The starting design was a helical minibinder of 83 residues, modelled against a bacterial response regulatory domain-containing protein.

Target sequence: MNHKAVPLKRIMCVEDDEDIRQILEIALQHIGQFEILLCENGERALQQVNNFQPDLIMLDVMMPVMDGPSTLTALREIPGGKEIPVIFMTAKVQPSEIKHYLSLGALDVIAKPFDPMTLPQQIETIWGKALRQD

Starting binder sequence: SLRSIFRTAAEYILSPEVRKLFLEKAEEAVQLIKNPKNRQAAIAVARDLKEIMRKYGGLSEDVVEAIEELMVERVKKEAAANA

Predicted structure:
């Protein structure tokens, strides 16, 4: 019964590299026409999640101080963040590492560097699969 | 930094074969903007980078223009920082 029939619209992106955040803005806002919020770290994401109410969170794995897995754990302890789907972004895509991130509850893992031209469709595909499996 | 955004854009957007050509040209803008008086010349280089992306990058014109605007804005910021 918990139905998110609404198309994917609001995406929060957590990425500490300013240049990659600007590439994400081009990929997701300009090309994908999503509403986005760019957060430079996990703490900022925790502060903003209830206000922004994202449909999806894209979360860089390697960040200083609070990495992606730690940010996910903290999000799951917040009522507004508990049920929001997460996709990890990582330069490390060995099968064992991908299996680990999925075991933390992420919907999927996206390799960096990602292709800005195809990232919106890749995310829509992941989103669509997640909705059908609920 | 200006060099950092050029490198990141090339890595994410361009094939390895085109990336070297783009970065060699982009380095001209990086060197020019060390003197803020060269702001317009450095912007002209950023616009030349648009043509490399359009010719070799496989990108739509709207995306190429958005990336050009980003690069021009970063050149202007670097010029202001170096003034």
């Amino acid at each position: 019964m918990n139905h998110k029939a609404v198309p994917l619209k609001r995406i929060m992106c957590v990425e500490d590299d300013e240049d990659i955040r600007q590439i994400l803005e081009i990929a997701l806002q300009h090309i994908g026409q999503f509403e986005i919020l760019l957060c430079e770290n996990g703490e900022r994401a925790l502060q903003q999640v209830n206000n922004f109410q994202p449909d999806l969170i894209m979360l860089d794995v390697m960040m200083p101080v609070m990495d992606g897995p730690s940010t996910l754990t903290a999000l799951r302890e917040i009522p507004g963040g508990k049920e929001i789907p997460v996709i990890f972004m990582t330069a490390k895509v060995q099968p064992s590492e991908i299996k680990h991130y999925l075991s933390l509850g992420a919907l999927d893992v996206i390799a960096k560097p990602f292709d800005p031209m195809t990232l919106p469709q890749q995310i829509e595909t992941i989103w669509g699969k997640a909705l059908r499996q609920d | 930094s200006l060099r950092s955004i050029f490198r990141t854009a090339a890595e994410y957007i361009l094939s390895p074969e085109v990336r070297k050509l783009f970065l060699e040209k982009a380095e001209e803008a990086v060197q020019l903007i060390k003197n803020p008086k060269n702001r317009q010349a450095a912007i002209a280089v950023a616009r030349d980078l648009k043509e490399i992306m359009r010719k070799y990058g496989g990108l739509s014109e709207d995306v190429v223009e958005a990336i050009e605007e980003l690069m021009v804005e970063r050149v202007k910021k670097e010029a202001a920082a170096n003034a």

The binder rested on the target through its first and fourth helices. On helix 1, S4 hydrogen-bonded to target D19, while I5 and T8 lay against that same aspartate. Binder E11 met target P113, and Y12 nestled among target I20, I23, P113, F114 and P116. From a binder loop, L59 touched target M117. Along helix 4, V63 contacted target I31 and M117, A66 faced target H30, and L70 leaned on target Q22. Binder R74 formed a salt bridge with target D19 and a hydrogen bond with Q22.

Nothing here was measured experimentally; all structures and effects on binding are computational predictions.

The first variant combined S to H at position 4, I to R at position 5, Y to V at position 12 and I to L at position 67. It was predicted to impair binding severely. No reliable bound arrangement emerged, so its contacts could not be read. Valine is much too short to span the hydrophobic patch that the tyrosine had covered, which may have mattered, but the other changes could have shared the blame.

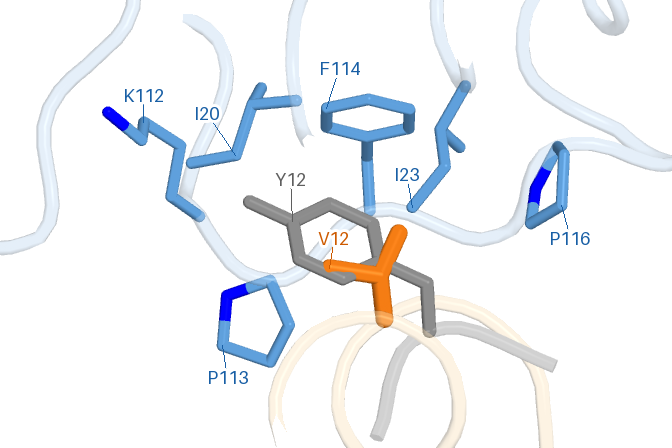
Y to V at position 12, with the old side chain in gray, the new one in orange, and target residues including I20, I23 and F114 in blue. In every panel, a dashed line is a polar contact in that particular model; some don't hold up in repeat predictions, and the text doesn't count them.

Changing L to F at position 59 gave a poorer predicted binder than the start. Both side chains reached from the loop to target M117, so the larger, more rigid ring found no additional partner in this setting. The contacts did not otherwise explain the loss.

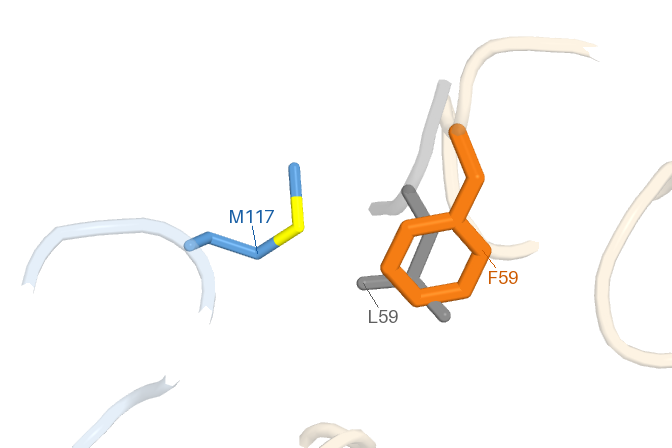
L to F at position 59, beside target M117.

K to R at position 77 was predicted to improve binding greatly. The lysine, on helix 4, had made no lasting contact with the target, whereas the arginine formed a salt bridge with target E18. Both are positively charged, so the gain probably came from arginine's longer reach and its flat guanidinium group, which pairs well with a carboxylate. This variant became the current lead, and R77 was carried forward.

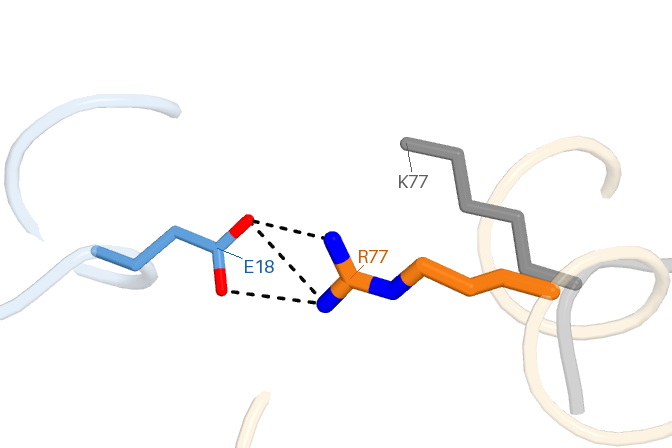
K to R at position 77, with target E18.

With I to L at position 13, predicted binding was essentially unchanged. The isoleucine on helix 1 had only grazed target I23 and P116, and the leucine settled more fully against P116. Moving the branch point of a similarly sized hydrophobic side chain apparently made little difference here, and the change was not kept.

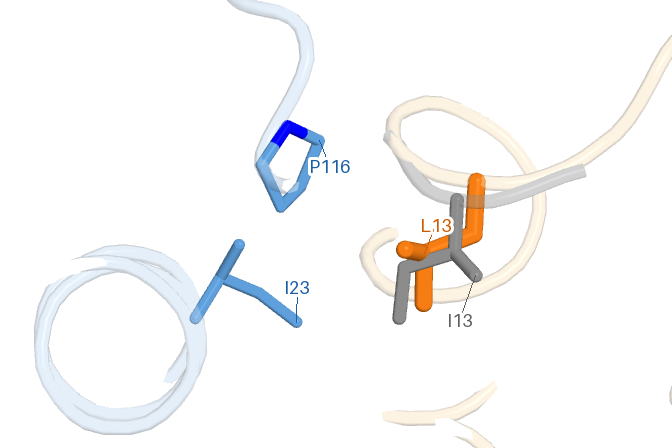
I to L at position 13, near target I23 and P116.

The next variant carried I to K at position 5, I to F at position 13, A to H at position 66 and L to Y at position 70. It was a far poorer predicted binder than the current lead. Each new side chain nevertheless found partners: K5 made a salt bridge with target D19, F13 lay against target I23, I26 and P116, and H66 and Y70 hydrogen-bonded to target H30 and D19, respectively. Binder R74 gained a salt bridge with target E18 but lost its hydrogen bond to Q22, and binder S4 lost its bond to D19. The bulkier residues may have disturbed the existing polar fit, a reminder that added contacts can come at a cost.

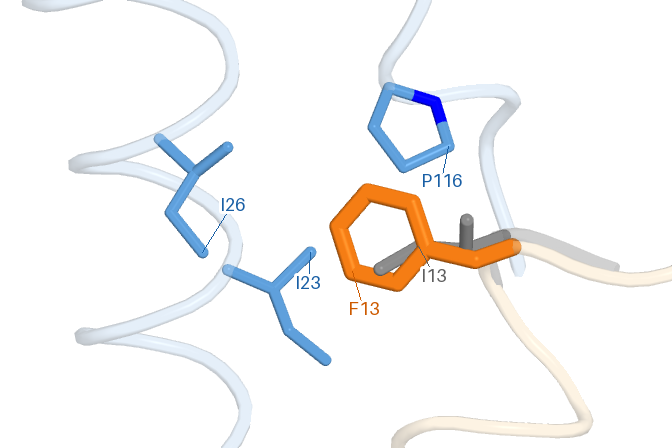
I to F at position 13, with target I23, I26 and P116.

On its own, A to V at position 66 was predicted to be harmless, though no real help. Valine preserved the contact with target H30 and also reached I26. This spot on helix 4 seemed to have room for a slightly larger nonpolar group without rewarding it, and the current lead retained alanine.

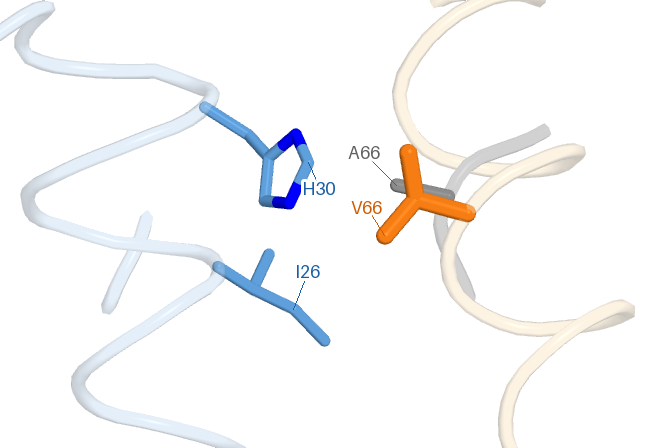
A to V at position 66, next to target I26 and H30.

Together, S to Y at position 4, I to Y at position 13, L to H at position 70 and R to H at position 74 were predicted to be very harmful. The variant could not be placed on the target with confidence. Histidine is shorter than arginine and mostly uncharged, so it would be a poor substitute in R74's bonds to target D19 and Q22. The small serine that bonded to D19 was also gone, and the effects could not be separated.

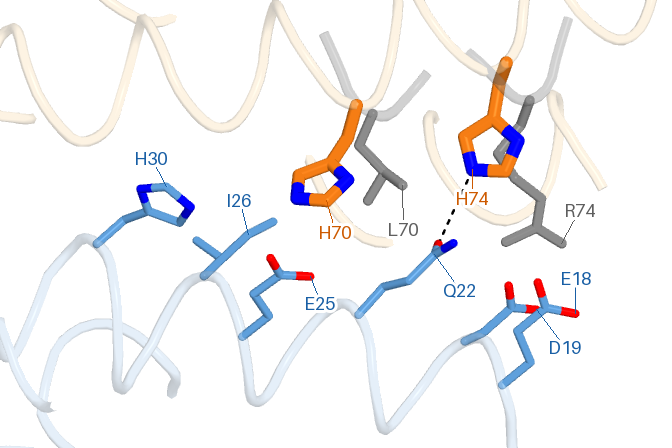
R to H at position 74 and L to H at position 70, with target residues including E18, D19 and Q22.

Y to R at position 12 yielded a much poorer predicted binder, with no dependable model of the complex. The tyrosine ring had offered a broad face to target I20 and I23 and to the loop bearing P113, F114 and P116. Arginine would bring a charge to this nonpolar surface, where it is costly to bury. Because the change came alone, it marked Y12 as a likely anchor.

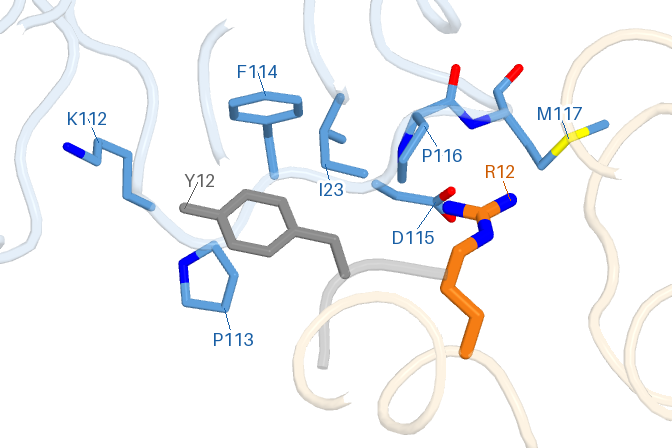
Y to R at position 12, laid onto the earlier design's pose near target I23, P113, F114 and P116.

R to E at position 77 was predicted to impair binding sharply. The salt bridge from this position to target E18 disappeared, and the glutamate found no steady partner, plausibly because like charges repel. Binder R74 picked up a bridge to E18, but that did not make up the difference.

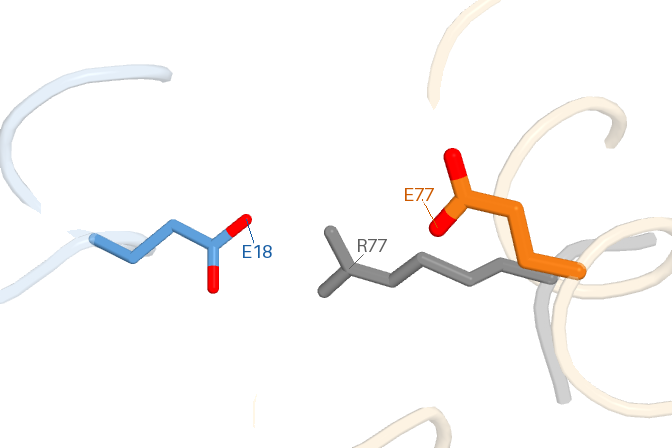
R to E at position 77, with target E18.

The change of L to Q at position 70 was predicted to be harmful. Like leucine, glutamine lay against target Q22, and it added a hydrogen bond to that residue's backbone and a contact with I26. Helix 1 gained contacts with target Q22 and I23, while binder V63 lost target M117. The contacts gave no clear explanation, though the new bond may not have repaid the cost of stripping water from a polar amide.

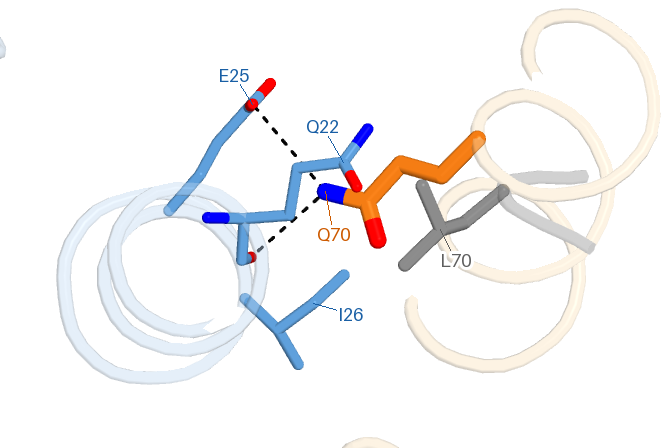
L to Q at position 70, alongside target Q22, E25 and I26.

Another variant joined I to L at position 5, K to R at position 20, Q to E at position 31 and L to F at position 59. Predicted binding fell far below that of the current lead. L5 still met target D19, F59 still met target M117, and binder positions 20 and 31, on helix 2, had no stable target contact before or after. Elsewhere, binder Y12 lost target P116 and V63 lost M117. F59 may have contributed, given its earlier result alone, but the size of the drop had no evident cause.

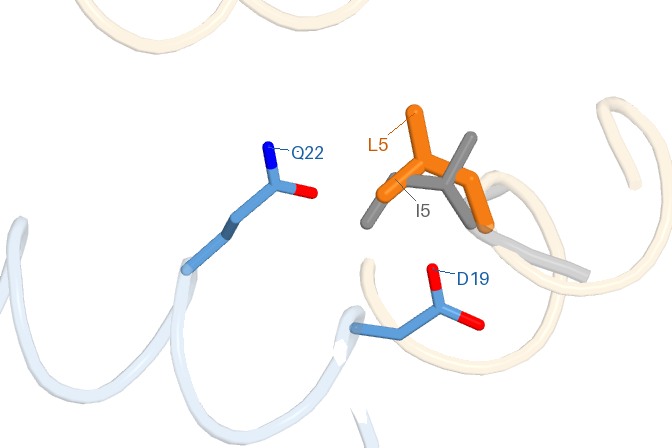
I to L at position 5, near target D19 and Q22.

Combining I to V at position 5, A to G at position 66, L to V at position 70 and R to M at position 77 made a far poorer predicted binder. Its position on the target was uncertain. Methionine cannot form the salt bridge with target E18, and the smaller residues would offer less surface to target D19, H30 and Q22. Glycine also tends to destabilize helices, so several losses may have added up.

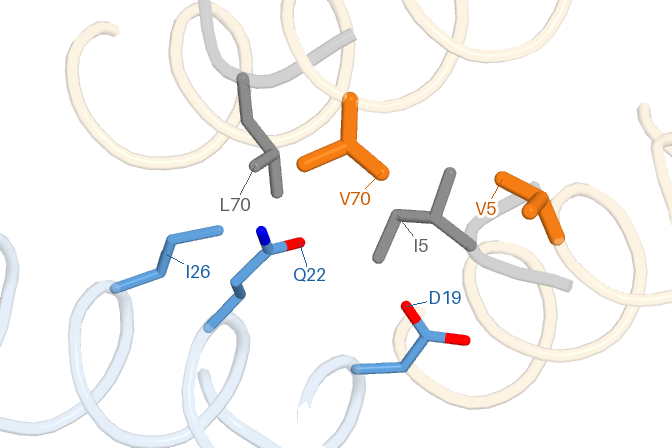
L to V at position 70 and I to V at position 5, with target D19, Q22 and I26.

T to K at position 8 was predicted to be strongly harmful. The lysine kept threonine's contact with target D19, touched I20 and formed a salt bridge with D17, while binder V63 parted from target M117. These contacts did not account for so large a loss. One possibility is that a long, charged side chain fitted poorly where helix 1 lay close to the target, even with an acidic partner nearby.

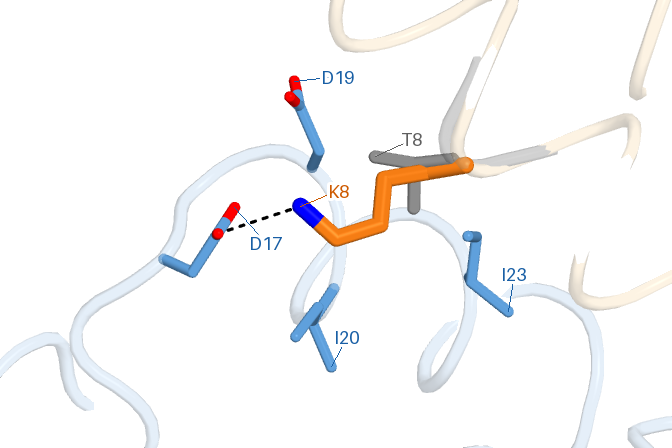
T to K at position 8, among target D17, D19, I20 and I23.

E to Q at position 73 left predicted binding about where it had been. The glutamate on helix 4 had only brushed target Q22, and the glutamine made no persistent contact. The charge at this peripheral site appeared to matter little, and the current lead stayed as it was.

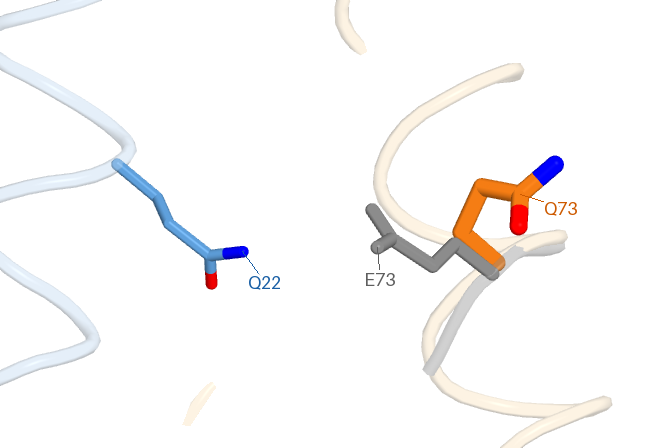
E to Q at position 73, near target Q22.

A variant with A to R at position 9, Y to Q at position 12, I to L at position 67 and E to Y at position 73 was predicted to impair binding greatly. It gave no trustworthy bound structure. Binder A9, I67 and E73 had made only glancing contact with target I23, I26 and Q22, respectively. The loss of the Y12 ring was a natural suspect, although an arginine near the nonpolar target I23 could also have hurt.

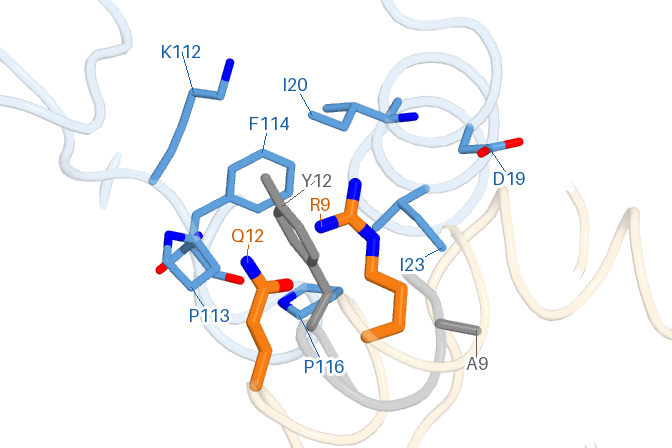
Y to Q at position 12 and A to R at position 9, laid onto the earlier design's pose near target I20, I23 and F114.

A to M at position 9 produced a better predicted binder. Like alanine, the methionine on helix 1 only skimmed target I23, so its own contacts did not explain the gain. Elsewhere, binder T8 gained target I23, and binder V63 exchanged target M117 for H30. The flexible, nonpolar side chain may have subtly adjusted how the helices sat. M9 joined R77 in the current lead.

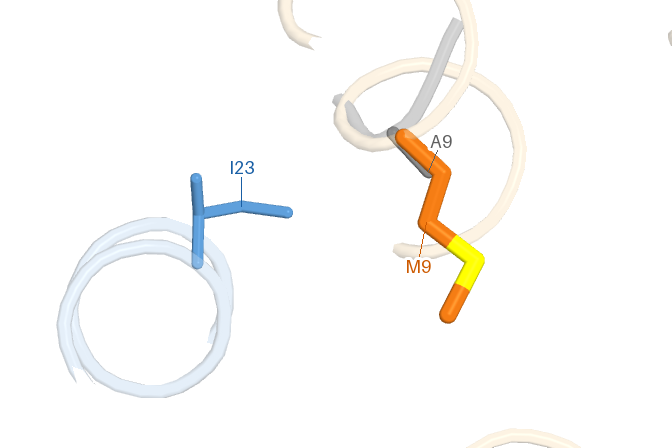
A to M at position 9, beside target I23.

The combination of I to L at position 13, R to E at position 39, M to V at position 53 and L to F at position 59 was predicted to be helpful. L13 now rested against both target I23 and P116, and F59 reached target I31 as well as M117, while binder Y12 gave up P116. Positions 39 and 53, on helix 3, had no steady target contact in either form. Alone in earlier leads, L13 had been neutral and F59 harmful in the predictions, so M9 or the helix 3 changes may have helped them fit. No single change could be credited, and all four were kept.

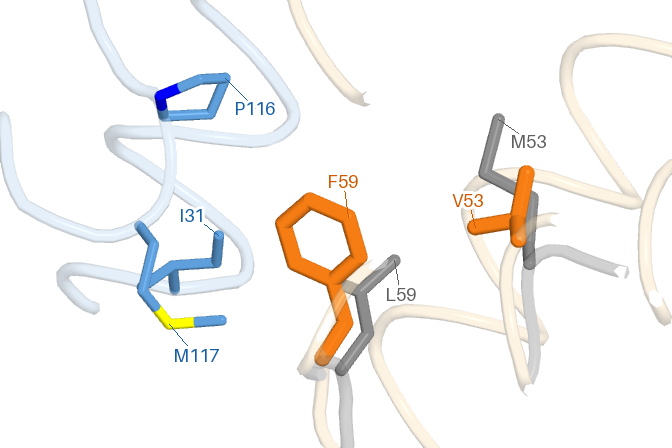
L to F at position 59 and M to V at position 53, with target I31, P116 and M117.

That variant was the best overall, a far better predicted binder than the start, with a confidently modelled interface. It differed from the starting design in carrying M9, L13, E39, V53, F59 and R77.

Final binder sequence: SLRSIFRTMAEYLLSPEVRKLFLEKAEEAVQLIKNPKNEQAAIAVARDLKEIVRKYGGFSEDVVEAIEELMVERVKREAAANA

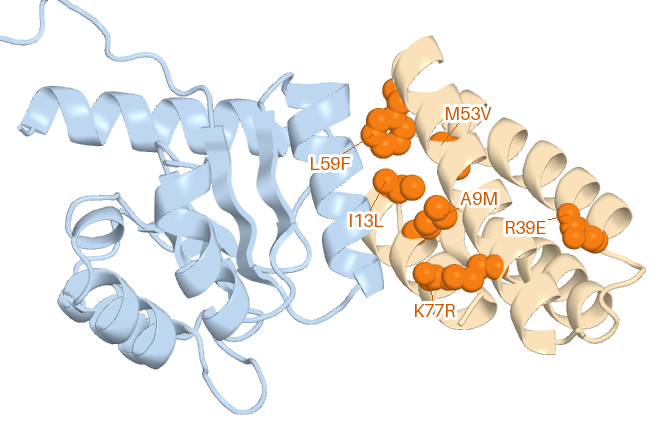
The whole final complex, with the target in pale blue, the binder in pale orange and the side chains that differ from the start as orange spheres.

Against this target, the predictions favored a binder that covered the hydrophobic surface and paired with the neighboring acidic residues. On helix 1, that meant an aromatic Y12 against target I20, I23, P113 and F114, with nonpolar M9 and L13 nearby and compact S4 and T8 at target D19. On helix 4, it meant arginines at positions 74 and 77 for target D19 and E18, with the clearest evidence at 77, where arginine far surpassed both lysine and glutamate. Nonpolar V63, A66, I67 and L70 lined the target helix from Q22 to I31. Binder F59 covered target I31 and M117, but was favored only alongside other changes.

The predictions tolerated valine at binder position 66 and glutamine at 73. They argued against giving up the ring at 12, or placing lysine at 8, glutamine at 70 or a negative charge at 77, and against introducing several bulky side chains across the interface at once, even when these made new contacts.